A proline in a loop just beyond a helix marks this site on the target, a Mut7-C RNAse domain-containing protein from Flavobacteriaceae. Around it, leucines offer nonpolar surface, while lysines and glutamates supply charge.

The target sequence, possibly one domain of the protein: MASATLNRRLRKFSESLFSKYKRSNKLPSTIIGVEHHEIQAVDHSGKYPKDLCTKLETELLKIAPLGEKGIDNYVGCCCEVRASNQLILLRLSIPISDLKFTRAIRPRTGQTIKRCQNCKQVFG

The starting binder, a nanobody: QVQLQESGGGLVQAGGSLRLSCAVSGIAVSLIVAYWYRQAPGKQRELVAIILPDGSTYYADSAKGRFTISRDNTKNTVYLQMDNLKPEDTAVYYCNAYHRHVTYWGQGTQVTVSS

Predicted starting complex, target first:
Amino acid sequence: MASATLNRRLRKFSESLFSKYKRSNKLPSTIIGVEHHEIQAVDHSGKYPKDLCTKLETELLKIAPLGEKGIDNYVGCCCEVRASNQLILLRLSIPISDLKFTRAIRPRTGQTIKRCQNCKQVFG
Amino acid sequence: QVQLQESGGGLVQAGGSLRLSCAVSGIAVSLIVAYWYRQAPGKQRELVAIILPDGSTYYADSAKGRFTISRDNTKNTVYLQMDNLKPEDTAVYYCNAYHRHVTYWGQGTQVTVSS
């Protein structure tokens, strides 16, 4: 489903993370890419975005306050949220249901990571 | 300065009703996401109900059909109406508010349901 250009961008993103964290065990646990038509974004798991768009914030707040423990993870901290926020901020009209994702992967190994329950509720 | 104060807890017979109140100062209740949580002794805190600024409500399975979250913008208060109470509803109930990336907690009110 995800385009070849998005997957290549995700690999390049993984390489940039290794460069940034090469002497640290602080490498983010998961990365993902997302696209809608011609626009694309990549991101890693981490702190919830300070600039979180209303569309995503509304869905996340149905689970728990941002940064609090939700079903199985901290709300807003998944790579899906962070990557999707970048994309929706570029084009606010994009429905959440129209987002196309790569597999979520561990940058170190390339292992596919299962979507957490918070993100299953928001993205399907 | 935002403050939340719960009230309305107490002892009630099984099958009875209680209404909890969460008086909010420092911010209008129409602007917050309000949550009710509860925690029984020796158990993890659990979500009970949510009301969003637009008035939409959501409930945990254990509360559906028996509990109703609401608010009164004039009194700046969030409510939890609890009907058909059961002994397993015994817990400390906490009000929680979320506004612009900040969360606020009340101190809790004890609800005890006797058989």

Numbering is sequential along each chain and follows no antibody scheme. All structures are computed, and every outcome comes from comparing predicted interfaces, with nothing measured.

Initially, the binder's CDR1 loop meets target Leu61, Ala64 and Pro65, its CDR2 lies against target Lys62, and its CDR3 reaches target Tyr48, Glu57, Leu61, Pro65 and Leu66. Each trial makes substitutions in the parent, the best binder so far, and only an improvement replaces it.

What happens on changing tyrosine 58 to arginine in CDR2?

Result: The variant is predicted to bind more weakly. Binder Tyr58 rests against target Lys62 and hydrogen-bonds to it, whereas the arginine variant has no reliable placement. The ring may suit the lysine's hydrocarbon stem better than another positive side chain does.

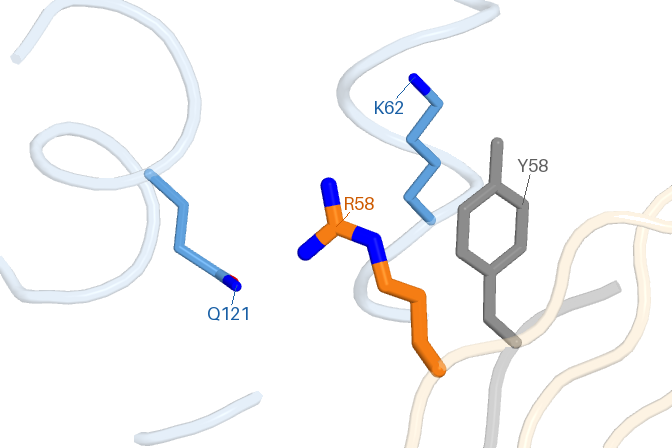
Tyrosine 58 to arginine near target Lys62 and Gln121, with the old side chain gray, the new one orange and target residues blue. Dashes in these pictures mark polar contacts in a single prediction; the description keeps to bonds found in a majority of the models.

How does threonine 103 to asparagine fare in CDR3?

Result: It underperforms in silico. Binder Thr103 lies against target Pro65. With the more polar asparagine, the binding arrangement is uncertain, so no new contacts can be described.

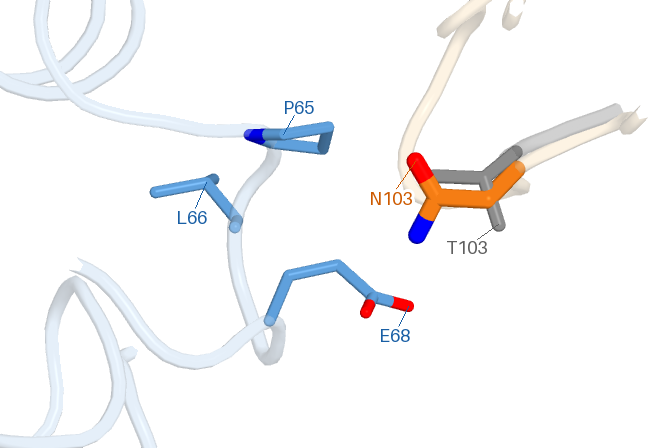
Threonine 103 to asparagine, with target Pro65, Leu66 and Glu68.

What about valine 33 to isoleucine in CDR1?

Result: This substitution is predicted to be harmful. Binder Val33 touches Leu61 on the target helix. The extra carbon may crowd that contact, though the variant cannot be positioned well enough to tell.

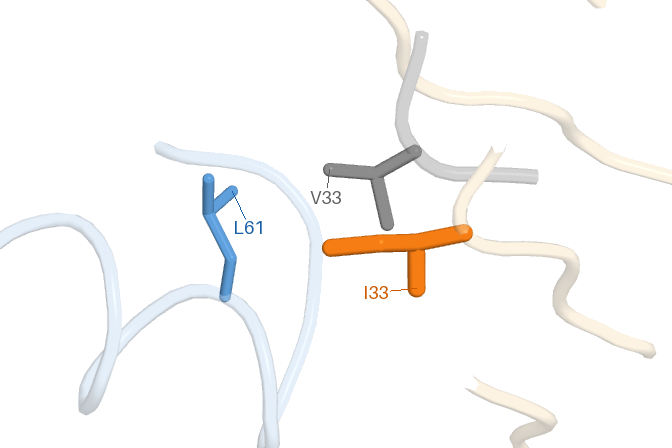
Valine 33 to isoleucine beside target Leu61.

What comes of proline 53 to arginine in CDR2?

Result: The variant is predicted to bind more tightly and becomes the parent. Binder Pro53 has no consistent contact with the target, but Arg53 forms a salt bridge with target Glu57. Its length and positive charge plausibly account for the gain.

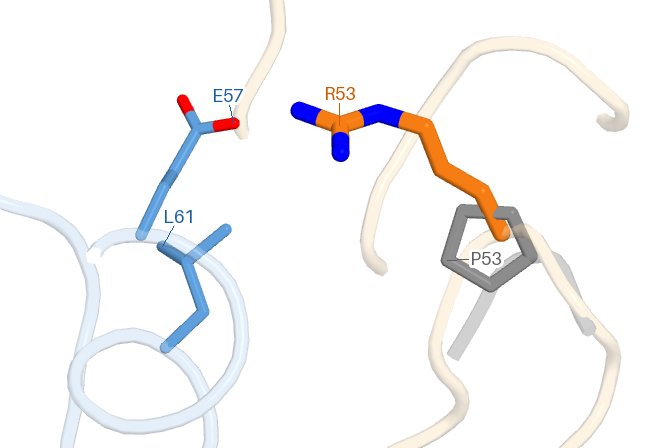
Proline 53 to arginine, with target Glu57 and Leu61.

How do isoleucine 50 to aspartate and tyrosine 58 to tryptophan fare together?

Result: The pair is predicted to be strongly deleterious. Both original CDR2 residues lean on target Lys62, and the variant finds no dependable fit. Although aspartate could complement the lysine's charge, it removes nonpolar surface, while tryptophan adds bulk. Neither can be blamed alone.

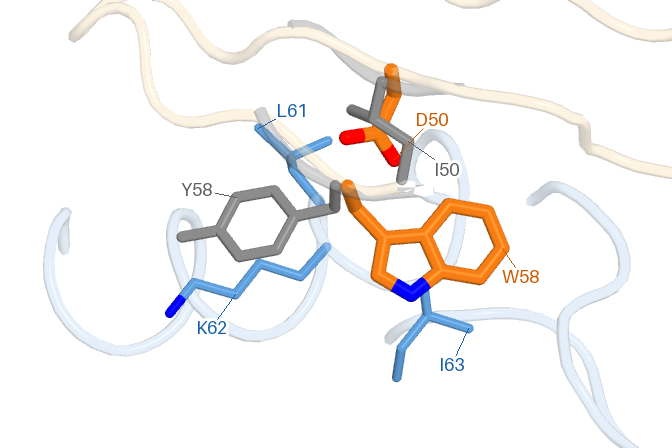
Isoleucine 50 to aspartate and tyrosine 58 to tryptophan, overlaid on the parent's pose, with target Leu61, Lys62 and Ile63.

What does threonine 103 to leucine do?

Result: It is predicted to be neutral, and the parent keeps threonine. Binder Thr103 only grazes target Pro65 and Glu68 in this parent. Leucine settles against both, but the closer contact brings no evident advantage.

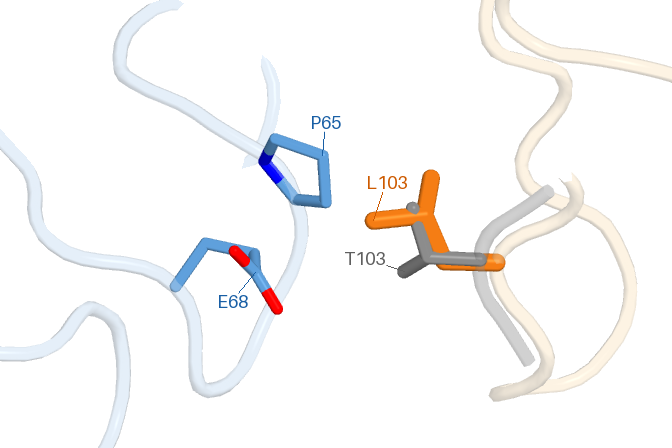
Threonine 103 to leucine beside target Pro65 and Glu68.

What follows from tyrosine 98 to asparagine in CDR3?

Result: Predicted binding is far weaker. Binder Tyr98 hydrogen-bonds to target Glu57 and covers target Leu61, Pro65 and Leu66. The variant has no trustworthy placement, probably because asparagine offers neither the reach nor the broad nonpolar face of the ring.

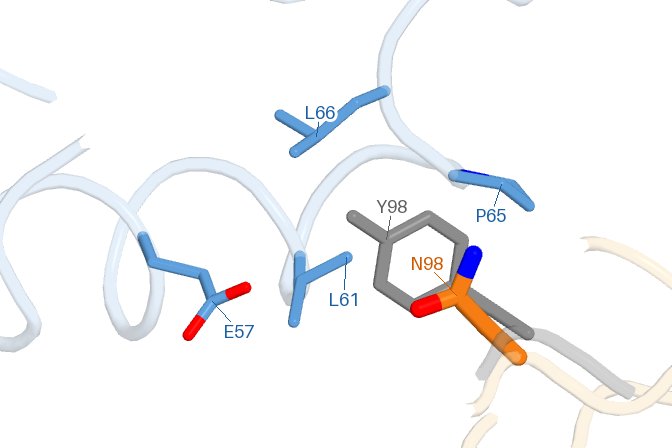
Tyrosine 98 to asparagine among target Glu57, Leu61, Pro65 and Leu66.

And tyrosine 35 to methionine in CDR1?

Result: It underperforms badly in silico. Binder Tyr35 hydrogen-bonds to the backbone of target Leu61 and sits against target Ala64 and Pro65. Methionine lacks both hydroxyl and ring, which may be why the variant has no well-defined position.

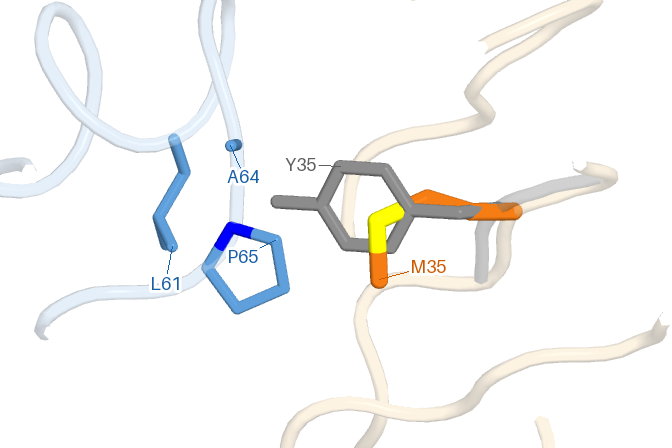
Tyrosine 35 to methionine, overlaid on the parent's pose, with target Leu61, Ala64 and Pro65.

What is the effect of leucine 31 to glutamate together with histidine 101 to methionine?

Result: The pair is predicted to be beneficial, and both enter the parent. Binder position 31, in CDR1, makes no lasting target contact with either side chain. In CDR3, His101 touches target Tyr48 and Lys50 and hydrogen-bonds to the latter's backbone, while Met101 lies against target Lys50, Leu52 and Leu66. Reaching these leucines may help, but the trial does not separate the substitutions.

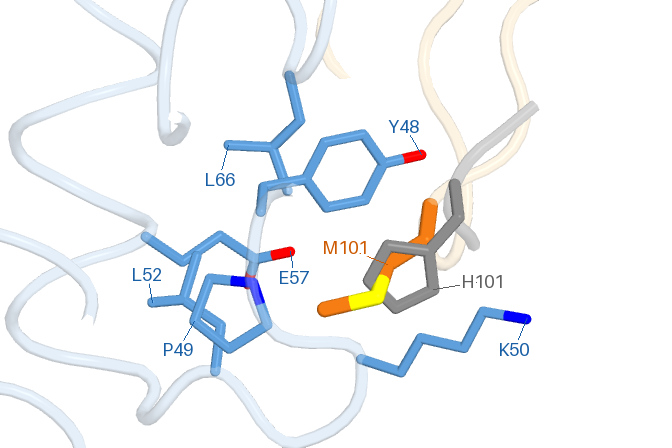
Histidine 101 to methionine, with target Tyr48, Pro49, Lys50, Leu52, Glu57 and Leu66.

How does asparagine 96 to leucine fare in CDR3?

Result: It outperforms the parent in silico and is carried forward. Both side chains merely brush target Pro65, so the contacts do not explain the gain. A nonpolar residue may simply sit more comfortably near the proline ring.

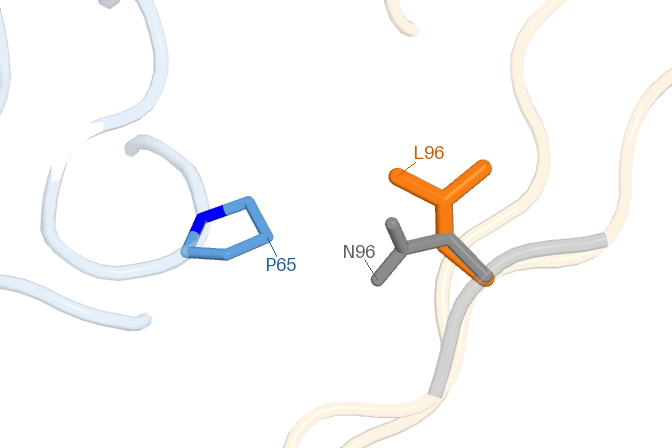
Asparagine 96 to leucine near target Pro65.

What does tyrosine 58 to arginine do in this parent?

Result: It is predicted to be harmful. Binder Tyr58 now makes only glancing contact with target Lys62. Arginine presses against that lysine but brings two positive charges close together, and their repulsion may add to the cost of losing the ring. A new contact between binder Tyr37 and target Pro65 does not compensate.

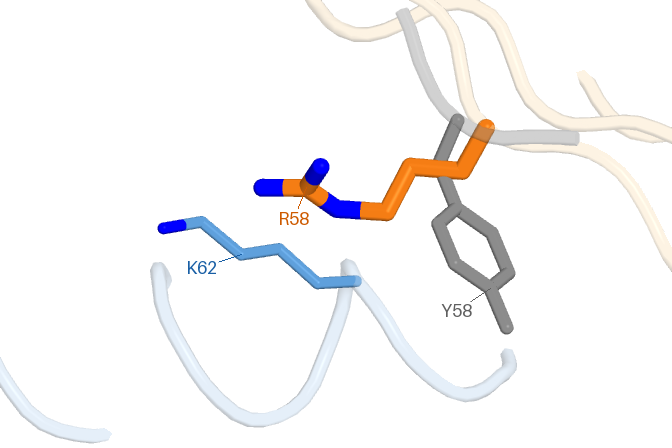
Tyrosine 58 to arginine beside target Lys62.

What about threonine 103 to methionine?

Result: The variant is predicted to bind much more weakly. Either side chain contacts target Pro65, but with methionine, binder Tyr98 loses its contact with that proline and binder Tyr37 gains one. The long side chain may disturb how its neighbors fit around the target loop.

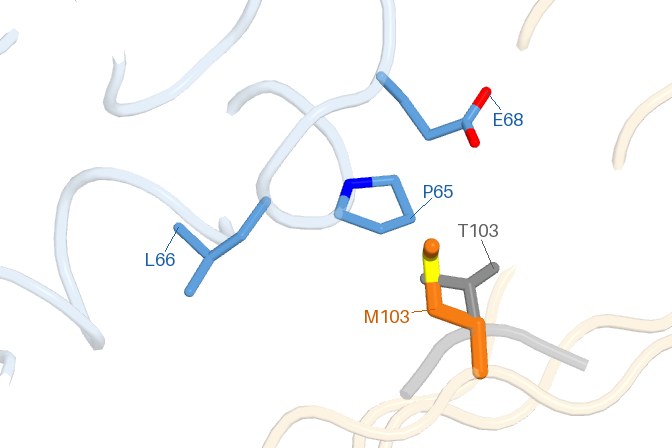
Threonine 103 to methionine, with target Pro65, Leu66 and Glu68.

What happens with methionine 101 to tryptophan?

Result: This is predicted to be highly deleterious. Tryptophan keeps the contact with target Leu66 and gains packing and a backbone hydrogen bond with target Tyr48, but gives up target Lys50 and Leu52. Binder Tyr98 also stops resting against target Glu57. Flexible methionine seems to fit this patch better than a rigid ring.

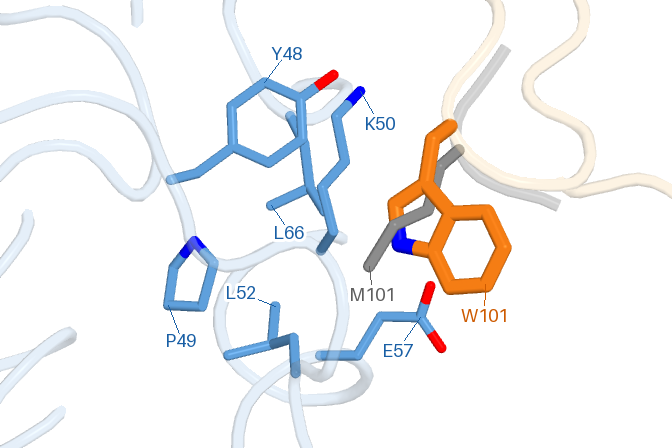
Methionine 101 to tryptophan, with target Tyr48, Pro49, Lys50, Leu52, Glu57 and Leu66.

How does tyrosine 35 to leucine compare with the parent?

Result: Far weaker binding is predicted. Leucine's side chain cannot reproduce the hydrogen bond to the backbone of target Leu61, and it may cover target Ala64 and Pro65 poorly, though the variant's placement is unresolved. As with methionine, nonpolar character alone appears insufficient.

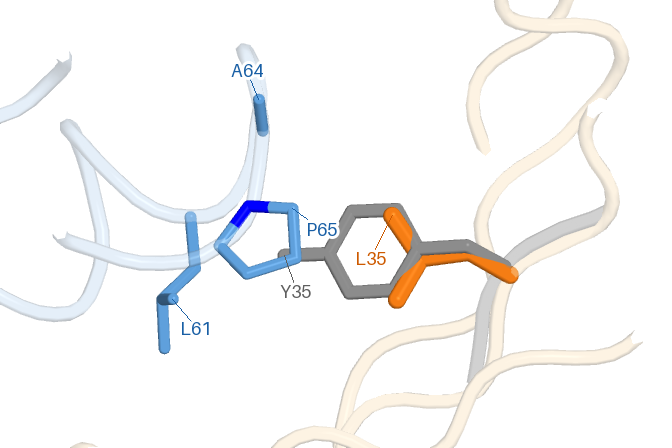
Tyrosine 35 to leucine, overlaid on the parent's pose, with target Leu61, Ala64 and Pro65.

What comes of arginine 53 to lysine?

Result: The substitution is predicted to be harmless but no better, so arginine stays. In this parent, binder Arg53 only skims target Glu57 and Leu61, and lysine makes no persistent contact. The earlier salt bridge thus seems dispensable here. Positive charge, or simply the absence of proline, may be what counts.

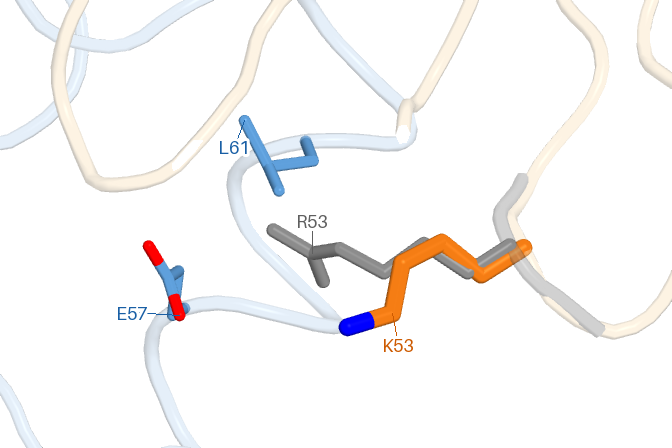
Arginine 53 to lysine near target Glu57 and Leu61.

What do tyrosine 35 to methionine and leucine 96 to methionine do together?

Result: They underperform by a wide margin in silico. In the parent, Tyr35 engages target Leu61, Ala64 and Pro65, and Leu96 lightly touches that proline. The variant cannot be placed reliably. Losing the tyrosine could be explanation enough, given its earlier effect alone, and the part played by position 96 is unknown.

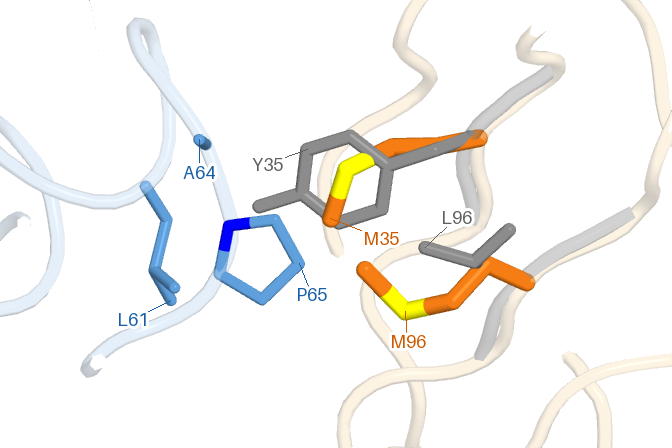
Tyrosine 35 to methionine and leucine 96 to methionine, overlaid on the parent's pose, with target Leu61, Ala64 and Pro65.

What is the effect of tyrosine 58 to proline?

Result: It is predicted to be deleterious. Both residues make only faint contact with target Lys62, which leaves the loss unexplained. Proline may strain the binder's backbone as well as removing the aromatic ring.

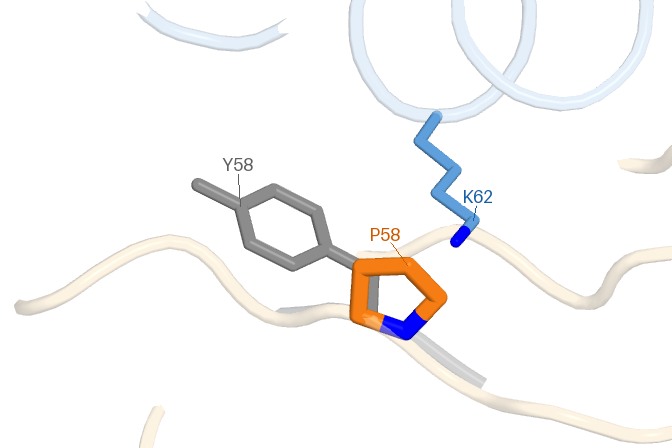
Tyrosine 58 to proline near target Lys62.

The best design overall carries leucine 31 to glutamate, proline 53 to arginine, asparagine 96 to leucine and histidine 101 to methionine. It is predicted to bind far more tightly than the starting nanobody, with moderate confidence in the modelled interface.

Its sequence: QVQLQESGGGLVQAGGSLRLSCAVSGIAVSEIVAYWYRQAPGKQRELVAIILRDGSTYYADSAKGRFTISRDNTKNTVYLQMDNLKPEDTAVYYCLAYHRMVTYWGQGTQVTVSS

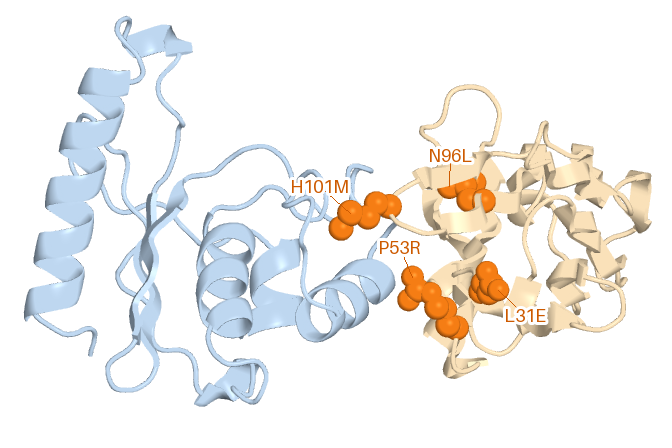
The whole final complex, with the target pale blue, the binder pale orange and side chains that differ from the start as orange spheres.

What does this target want from a binder?

The predictions favor an interface built on two binder tyrosines, each combining ring packing with a hydrogen bond. Tyr35 bonds to the backbone of target Leu61 and covers target Ala64 and Pro65, while Tyr98 bonds to target Glu57 and covers target Leu61, Pro65 and Leu66. Nonpolar side chains surround them: binder Met101 meets target Lys50, Leu52 and Leu66, and the binder's own Ile50 and Leu52 lie along the target helix at Lys62.

Elsewhere in the binder, the predictions favor leucine over asparagine at 96, arginine or lysine at 53, threonine or leucine at 103, valine at 33 and tyrosine at 58. The separate value of Glu31 is unknown. They argue against replacing either central tyrosine with a nonaromatic residue, and against tryptophan at 101, methionine or asparagine at 103, isoleucine at 33, arginine or proline at 58, and aspartate at 50 paired with tryptophan at 58.